# Mutating a nanobody against a Sphingomonas ketosteroid isomerase-like protein

The target is a ketosteroid isomerase-like protein from Sphingomonas: MLKLIAFTSLLAATGSAAAAAPADEAAKAIATTLDKFNAGDVQAFIDAHTADAVITDEFAPYLWSGEGSVKRWLDDYAKDAAARKIENGRVLHGRQTQASSFGERAYVVLPTTYCMTEAGIPKAGEGHMTFVMTQAAGSWKIAGWTYSAPSPTAYTSKQGKCGKAK

The starting nanobody, numbered sequentially along its chain: EVQLVESGGGLVQAGGSLRLFCAASGFLVEYELMAWLRQAPGKRREWVALISITGDLEYADSVKDRFTISRDNAKNTVSLQMNSLKPEDTAIYFCARISVTQKPLWGQGTQVTVSS

All structures and binding outcomes here come from computation, and none is a measurement.

## Candidate 1: Y31I

Once Y31I is in the sequence, predicted affinity is lower than for the starting design, our first baseline. In CDR1, the binder's Y31 lies against the target's helical V42, Q43 and I46. Isoleucine keeps V42 and Q43 but misses I46, probably for lack of reach. A new salt bridge from binder D56 to target K79 does not compensate.

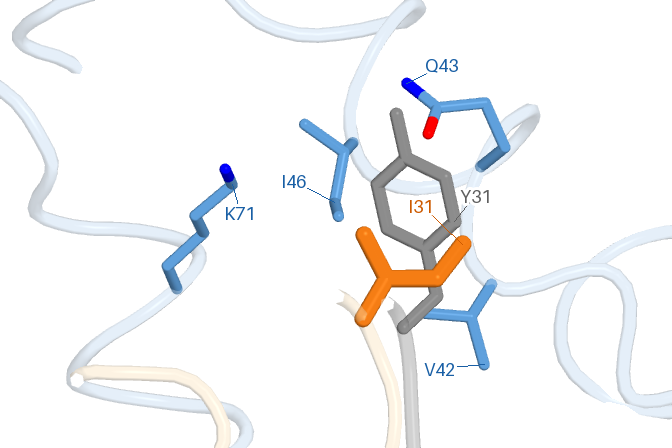
Y31I beside target V42, Q43, I46 and K71, with the old side chain gray, the new one orange and target residues blue. Each close-up shows one of several predicted models, with close polar atoms joined by dashes; the discussion ignores those that don't recur across predictions.

## Candidate 2: T101P

Incorporating T101P reduces predicted affinity. In CDR3, T101 rests on the target's F37 and hydrogen-bonds to its backbone. Proline has no hydrogen-bond donor and restricts the loop, but the variant cannot be placed reliably, so the cause is uncertain.

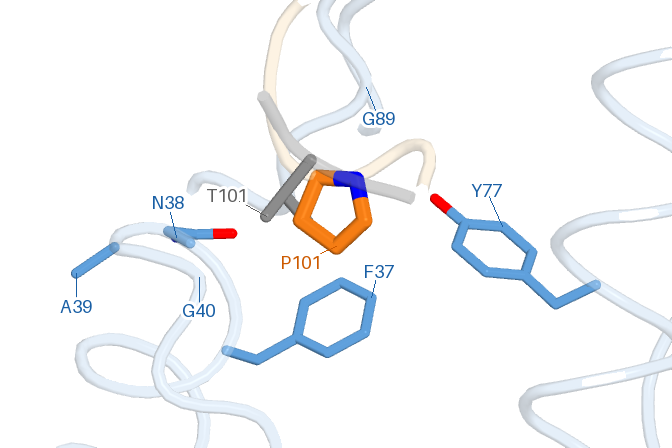
T101P near target F37, N38, A39 and G40.

## Candidate 3: S52G

Carrying S52G, the binder is predicted to bind far better, and this becomes the baseline. The CDR2 serine hydrogen-bonds to the target's D75, whereas glycine only grazes it, and binder I53 also stops packing there. Lost contacts do not explain a gain; perhaps removing the side chain relieves crowding or lets the loop settle.

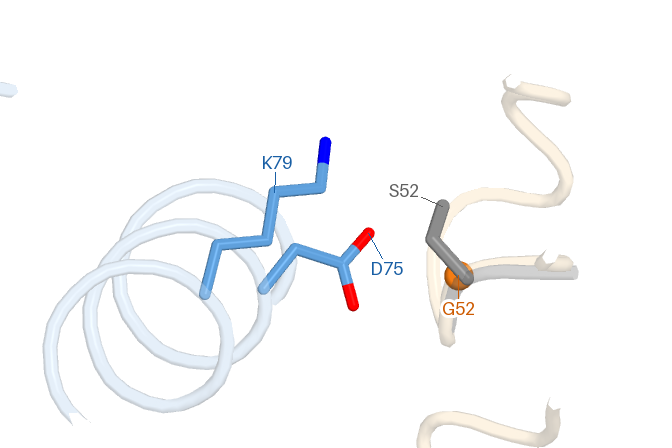
S52G with target D75 and K79.

## Candidate 4: L33F

L33F is a predicted improvement on the baseline and is carried forward. Both side chains lie on the target's A78 and K79, but the ring plausibly covers the alanine methyl and the lysine's aliphatic stem more fully. Binder Q102 also picks up a hydrogen bond to the backbone of target N38.

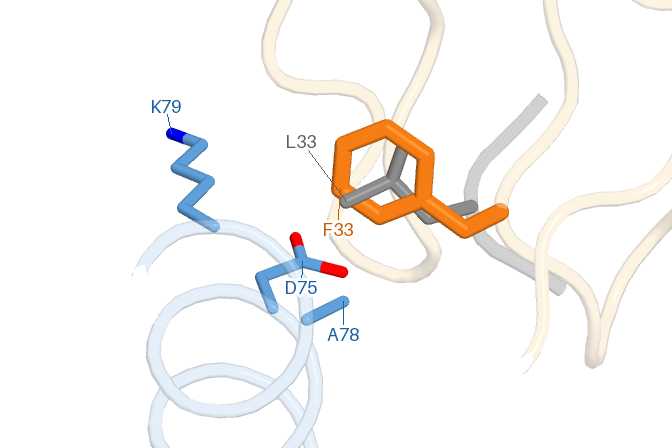
L33F facing target D75, A78 and K79.

## Candidate 5: F33P

With F33P in place, predicted affinity is much lower. Proline removes the ring that covers target A78 and K79 and may distort the backbone as well. With no trustworthy pose, we cannot separate those effects.

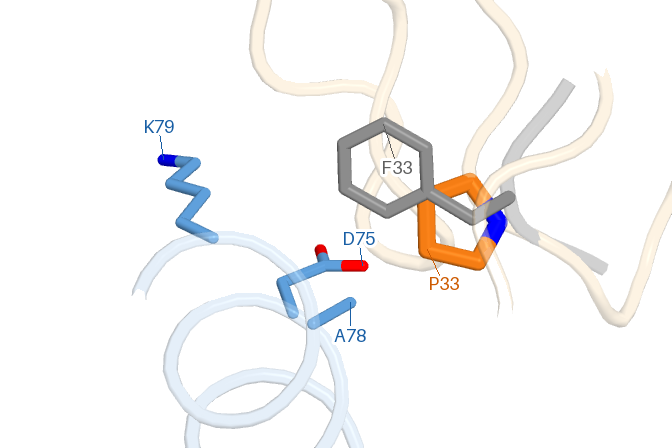
F33P near target D75, A78 and K79.

## Candidate 6: Y31L/G52A/T54S

Incorporating Y31L/G52A/T54S sharply reduces predicted affinity. L31 holds target V42 and Q43 but loses I46, and A52 presses on target D75. In CDR2, S54 preserves threonine's hydrogen bonds to D75 but, lacking the methyl, gives up packing on target K71, R72 and D75. Any of these changes could contribute.

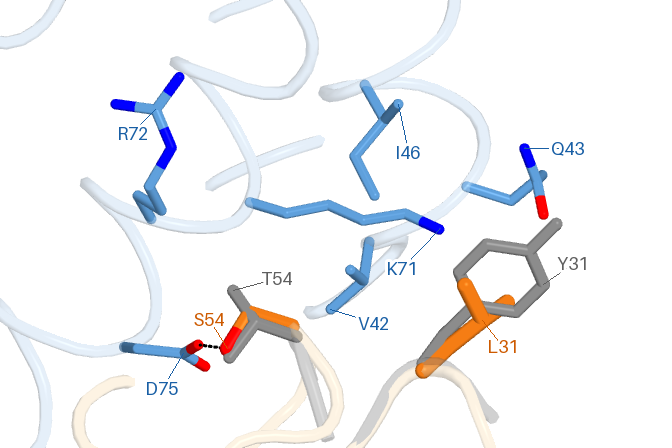
T54S and Y31L with target V42, Q43, I46, K71, R72 and D75.

## Candidate 7: T54M

Carrying T54M, the binder is expected to bind worse than the baseline. Methionine still lies along target K71 and R72, and the backbone hydrogen bond to D75 survives, but the side-chain bond and packing to D75 go. Threonine seems to suit this spot by offering both a hydroxyl and a methyl.

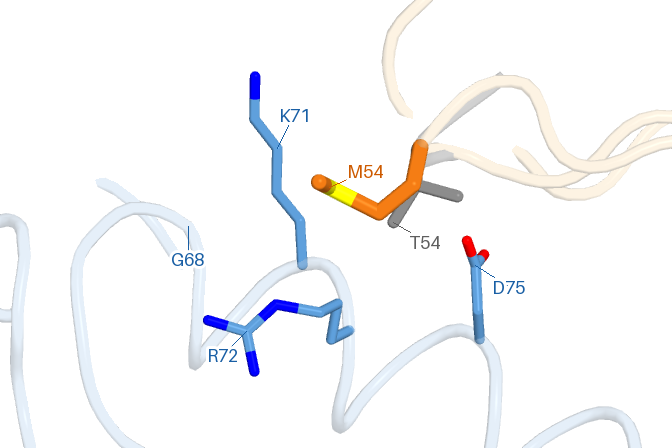
T54M with target K71, R72 and D75.

## Candidate 8: Q102S

Q102S is a predicted regression from the baseline. The CDR3 glutamine hydrogen-bonds to the backbone of target N38 and rests on G40. Serine, though polar, is apparently too short to hold either, and binder Y31 also slips off target V42.

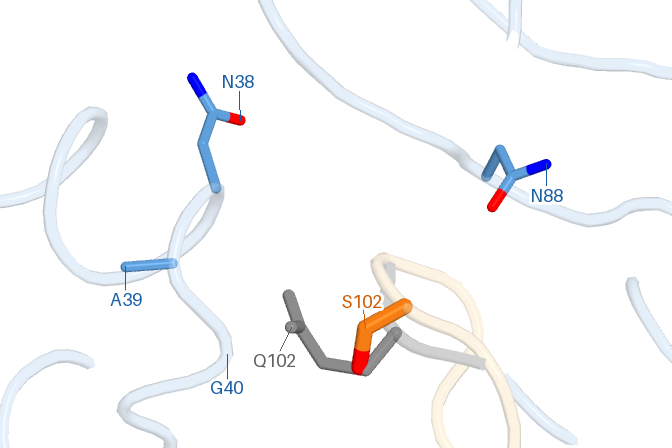
Q102S beside target N38, A39 and G40.

## Candidate 9: Y31H

Once Y31H is introduced, predicted affinity is far lower. Histidine packs against target Q43 and adds a hydrogen bond to it, but abandons V42 and I46. The smaller, more polar ring appears to be a poor cover for those hydrophobic side chains.

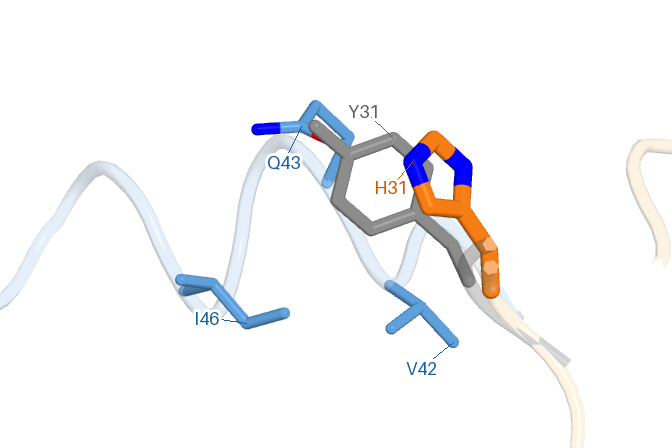
Y31H with target V42, Q43 and I46.

## Candidate 10: F33H/I53R/T54N

Incorporating F33H/I53R/T54N greatly reduces predicted affinity. In the baseline, F33 covers target A78 and K79, I53 lies on K71 and L74, and I53 and T54 both hydrogen-bond to D75. All the replacements are more polar, but the variant has no dependable pose and we cannot apportion the loss.

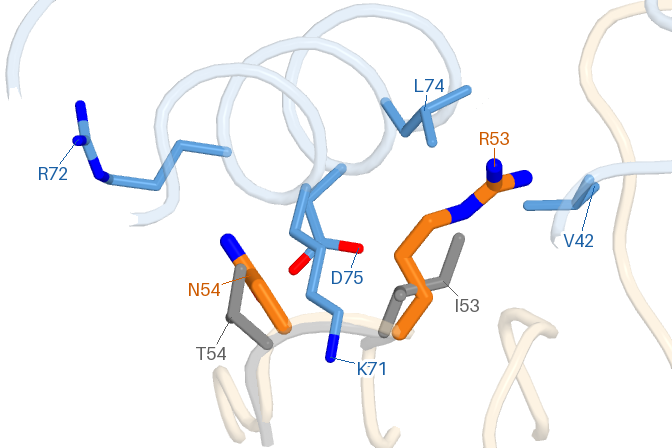
I53R and T54N laid onto the earlier design's pose, near target K71, R72, L74 and D75.

## Candidate 11: Y31G

Carrying Y31G, the binder is predicted to bind far worse. Glycine makes no lasting contact where tyrosine spans target V42, Q43 and I46, which supports the idea that this patch needs covering.

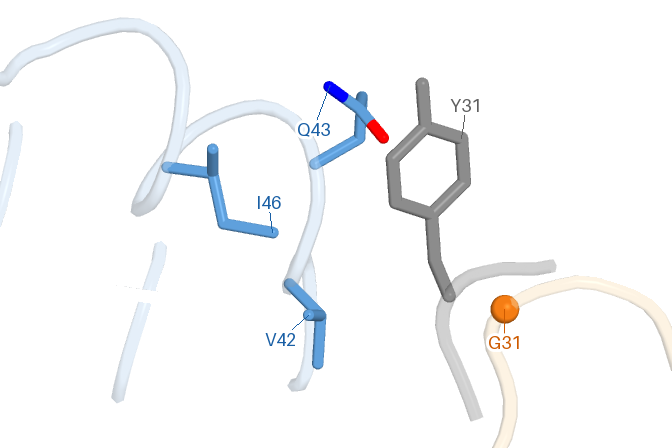
Y31G opposite target V42, Q43 and I46.

## Candidate 12: Y31H/E58W/Q102V

Y31H/E58W/Q102V is a large predicted regression. H31 again holds only target Q43. W58 forfeits the CDR2 glutamate's salt bridge to target K79, which binder F33 also leaves. V102 trades the bond to target N38 for packing on A39 and G40, while binder T101 gains contacts with target F37, N38 and G89. Y31H alone is already very costly, so this says little about the other two mutations.

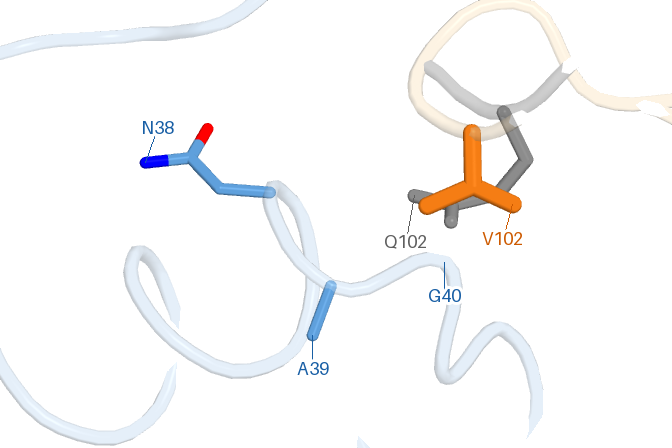
Q102V with target N38, A39 and G40.

## Candidate 13: I53R

With I53R alone, predicted affinity is lower. Arginine keeps isoleucine's packing on target K71 and L74 and its backbone bond to D75, adding a salt bridge to D75 and contact with V42. However, binder Y31 shifts from V42 toward K71, and T54 stops packing on D75. The long side chain may gain its contacts at its neighbors' expense.

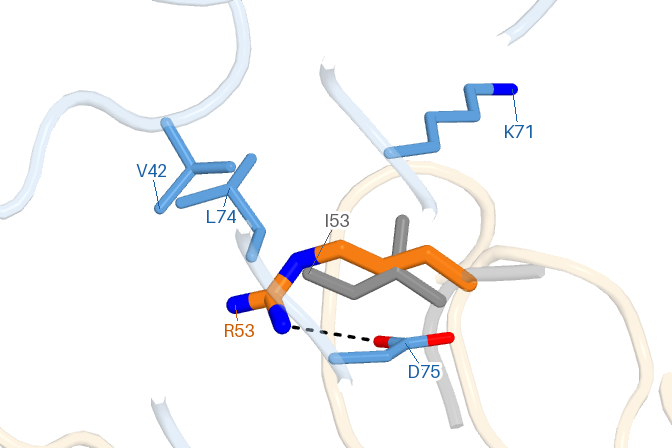
I53R among target V42, K71, L74 and D75.

## Candidate 14: V100M

Incorporating V100M reduces predicted affinity. In CDR3, V100 sits against target Y77 and A81 and pairs backbone to backbone with the loop residues N88 and G89. Methionine keeps all this and reaches A78, while binder T101 and Q102 add packing on target N38 and A39. Yet binder F33 loses target K79, so the extra bulk may disturb the fit nearby.

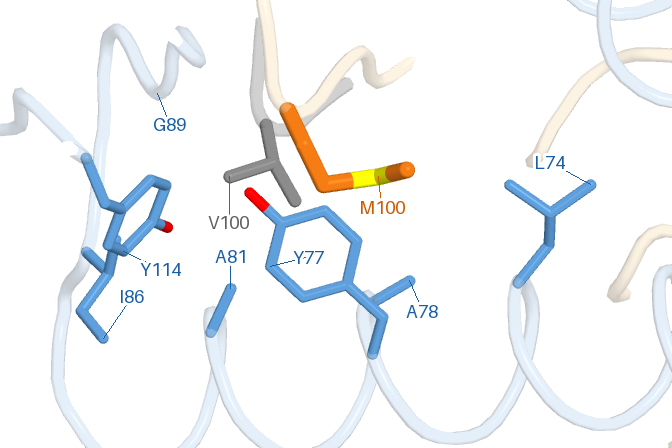
V100M with target Y77, A78, A81 and G89.

## Candidate 15: E32A/D56I/L57I

Carrying E32A/D56I/L57I, the binder is predicted to bind better, and this is the new baseline. A32 drops the glutamate's faint contact with target G40. I56 gives up a salt bridge to target K79 and only brushes D75 and K79, and position 57 stays clear of the target. The contacts do not explain the gain. Shedding negative charge near D75 might help, but no mutation here is tested alone.

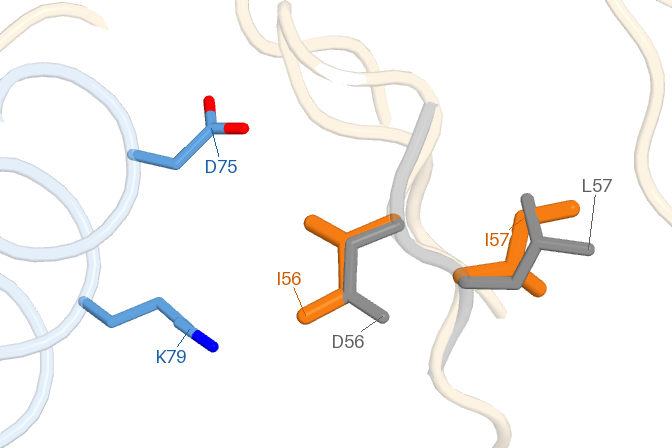
D56I and L57I near target D75 and K79.

## Candidate 16: L28I/I53T/V100I

L28I/I53T/V100I is a large predicted step back from the baseline. Position 28 still only skims target Q43. T53 adds hydrogen bonds to target D75 and the K71 backbone but loses L74, while I100 keeps the backbone pairing and exchanges target A81 for A78. Binder E30 gains a salt bridge to target K71, which Y31 now touches too. Lost hydrophobic fit may outweigh the polar gains, though no single mutation can be blamed.

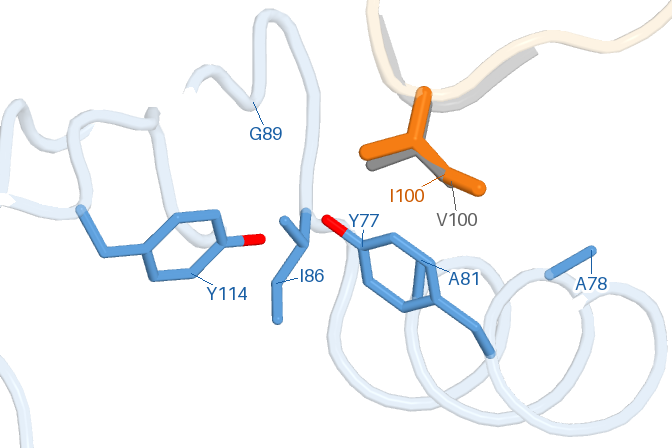
V100I with target Y77, A78, A81 and G89.

## Candidate 17: L28Y

Once L28Y is in the sequence, predicted affinity is essentially unchanged, and the baseline keeps leucine. Either side chain makes only glancing contact with target Q43, as befits a CDR1 position at the rim of the interface.

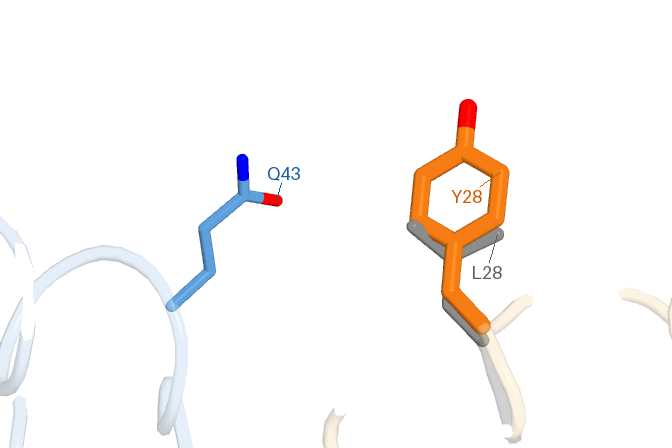
L28Y beside target Q43.

## Candidate 18: Y31D

Incorporating Y31D reduces predicted affinity. Aspartate touches target V42 and Q43 but, like every other replacement for this tyrosine, misses I46. It also brings a charge to a largely hydrophobic patch.

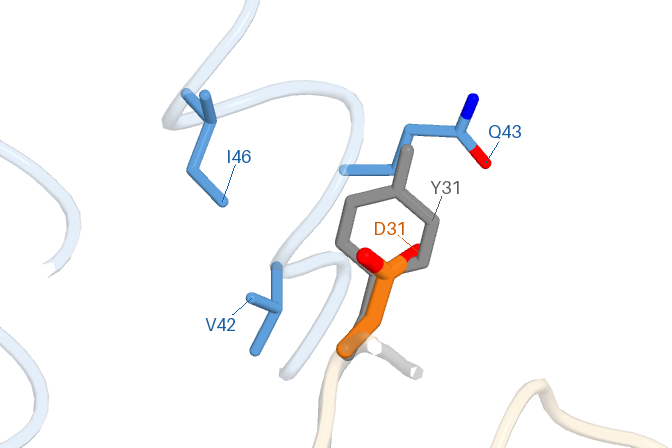
Y31D with target V42, Q43 and I46.

## The best design and what the target wants

The best design is candidate 15, which carries E32A/L33F/S52G/D56I/L57I and has a confidently modelled interface. It is predicted to bind far better than the starting nanobody.

Its sequence is: EVQLVESGGGLVQAGGSLRLFCAASGFLVEYAFMAWLRQAPGKRREWVALIGITGIIEYADSVKDRFTISRDNAKNTVSLQMNSLKPEDTAIYFCARISVTQKPLWGQGTQVTVSS

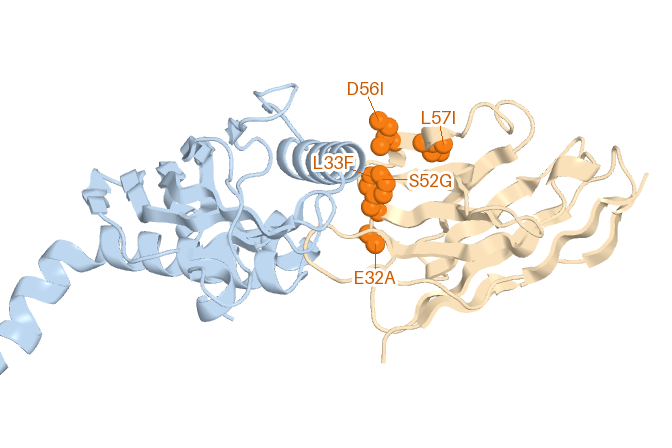
The final complex, with the target pale blue, the binder pale orange and side chains that differ from the start as orange spheres.

In CDR1, the predictions favor large aromatic side chains: Y31 across the target's V42, Q43 and I46, and F33 over its A78 and K79.

In CDR2, they favor glycine at 52, beside the target's D75, and a hydrophobic I53 on its K71 and L74. T54 supplies both packing on K71 and R72 and a hydroxyl for D75, which also takes hydrogen bonds from the backbone at 53 and 54. E58 retains a salt bridge to target K79, though its value is never isolated, and A32, I56 and I57 are supported only as a set.

In CDR3, they favor a compact V100 against the target's Y77 and A81, with its backbone paired to N88 and G89. T101 rests on target F37, and Q102 offers a polar side chain long enough to reach the backbone of target N38.

The predictions argue against proline at 33 or 101, smaller residues at 31, serine at 102, and long side chains at 53, 54 or 100. An added hydrogen bond or salt bridge is no guarantee of better predicted binding here, especially when existing packing is lost along the way.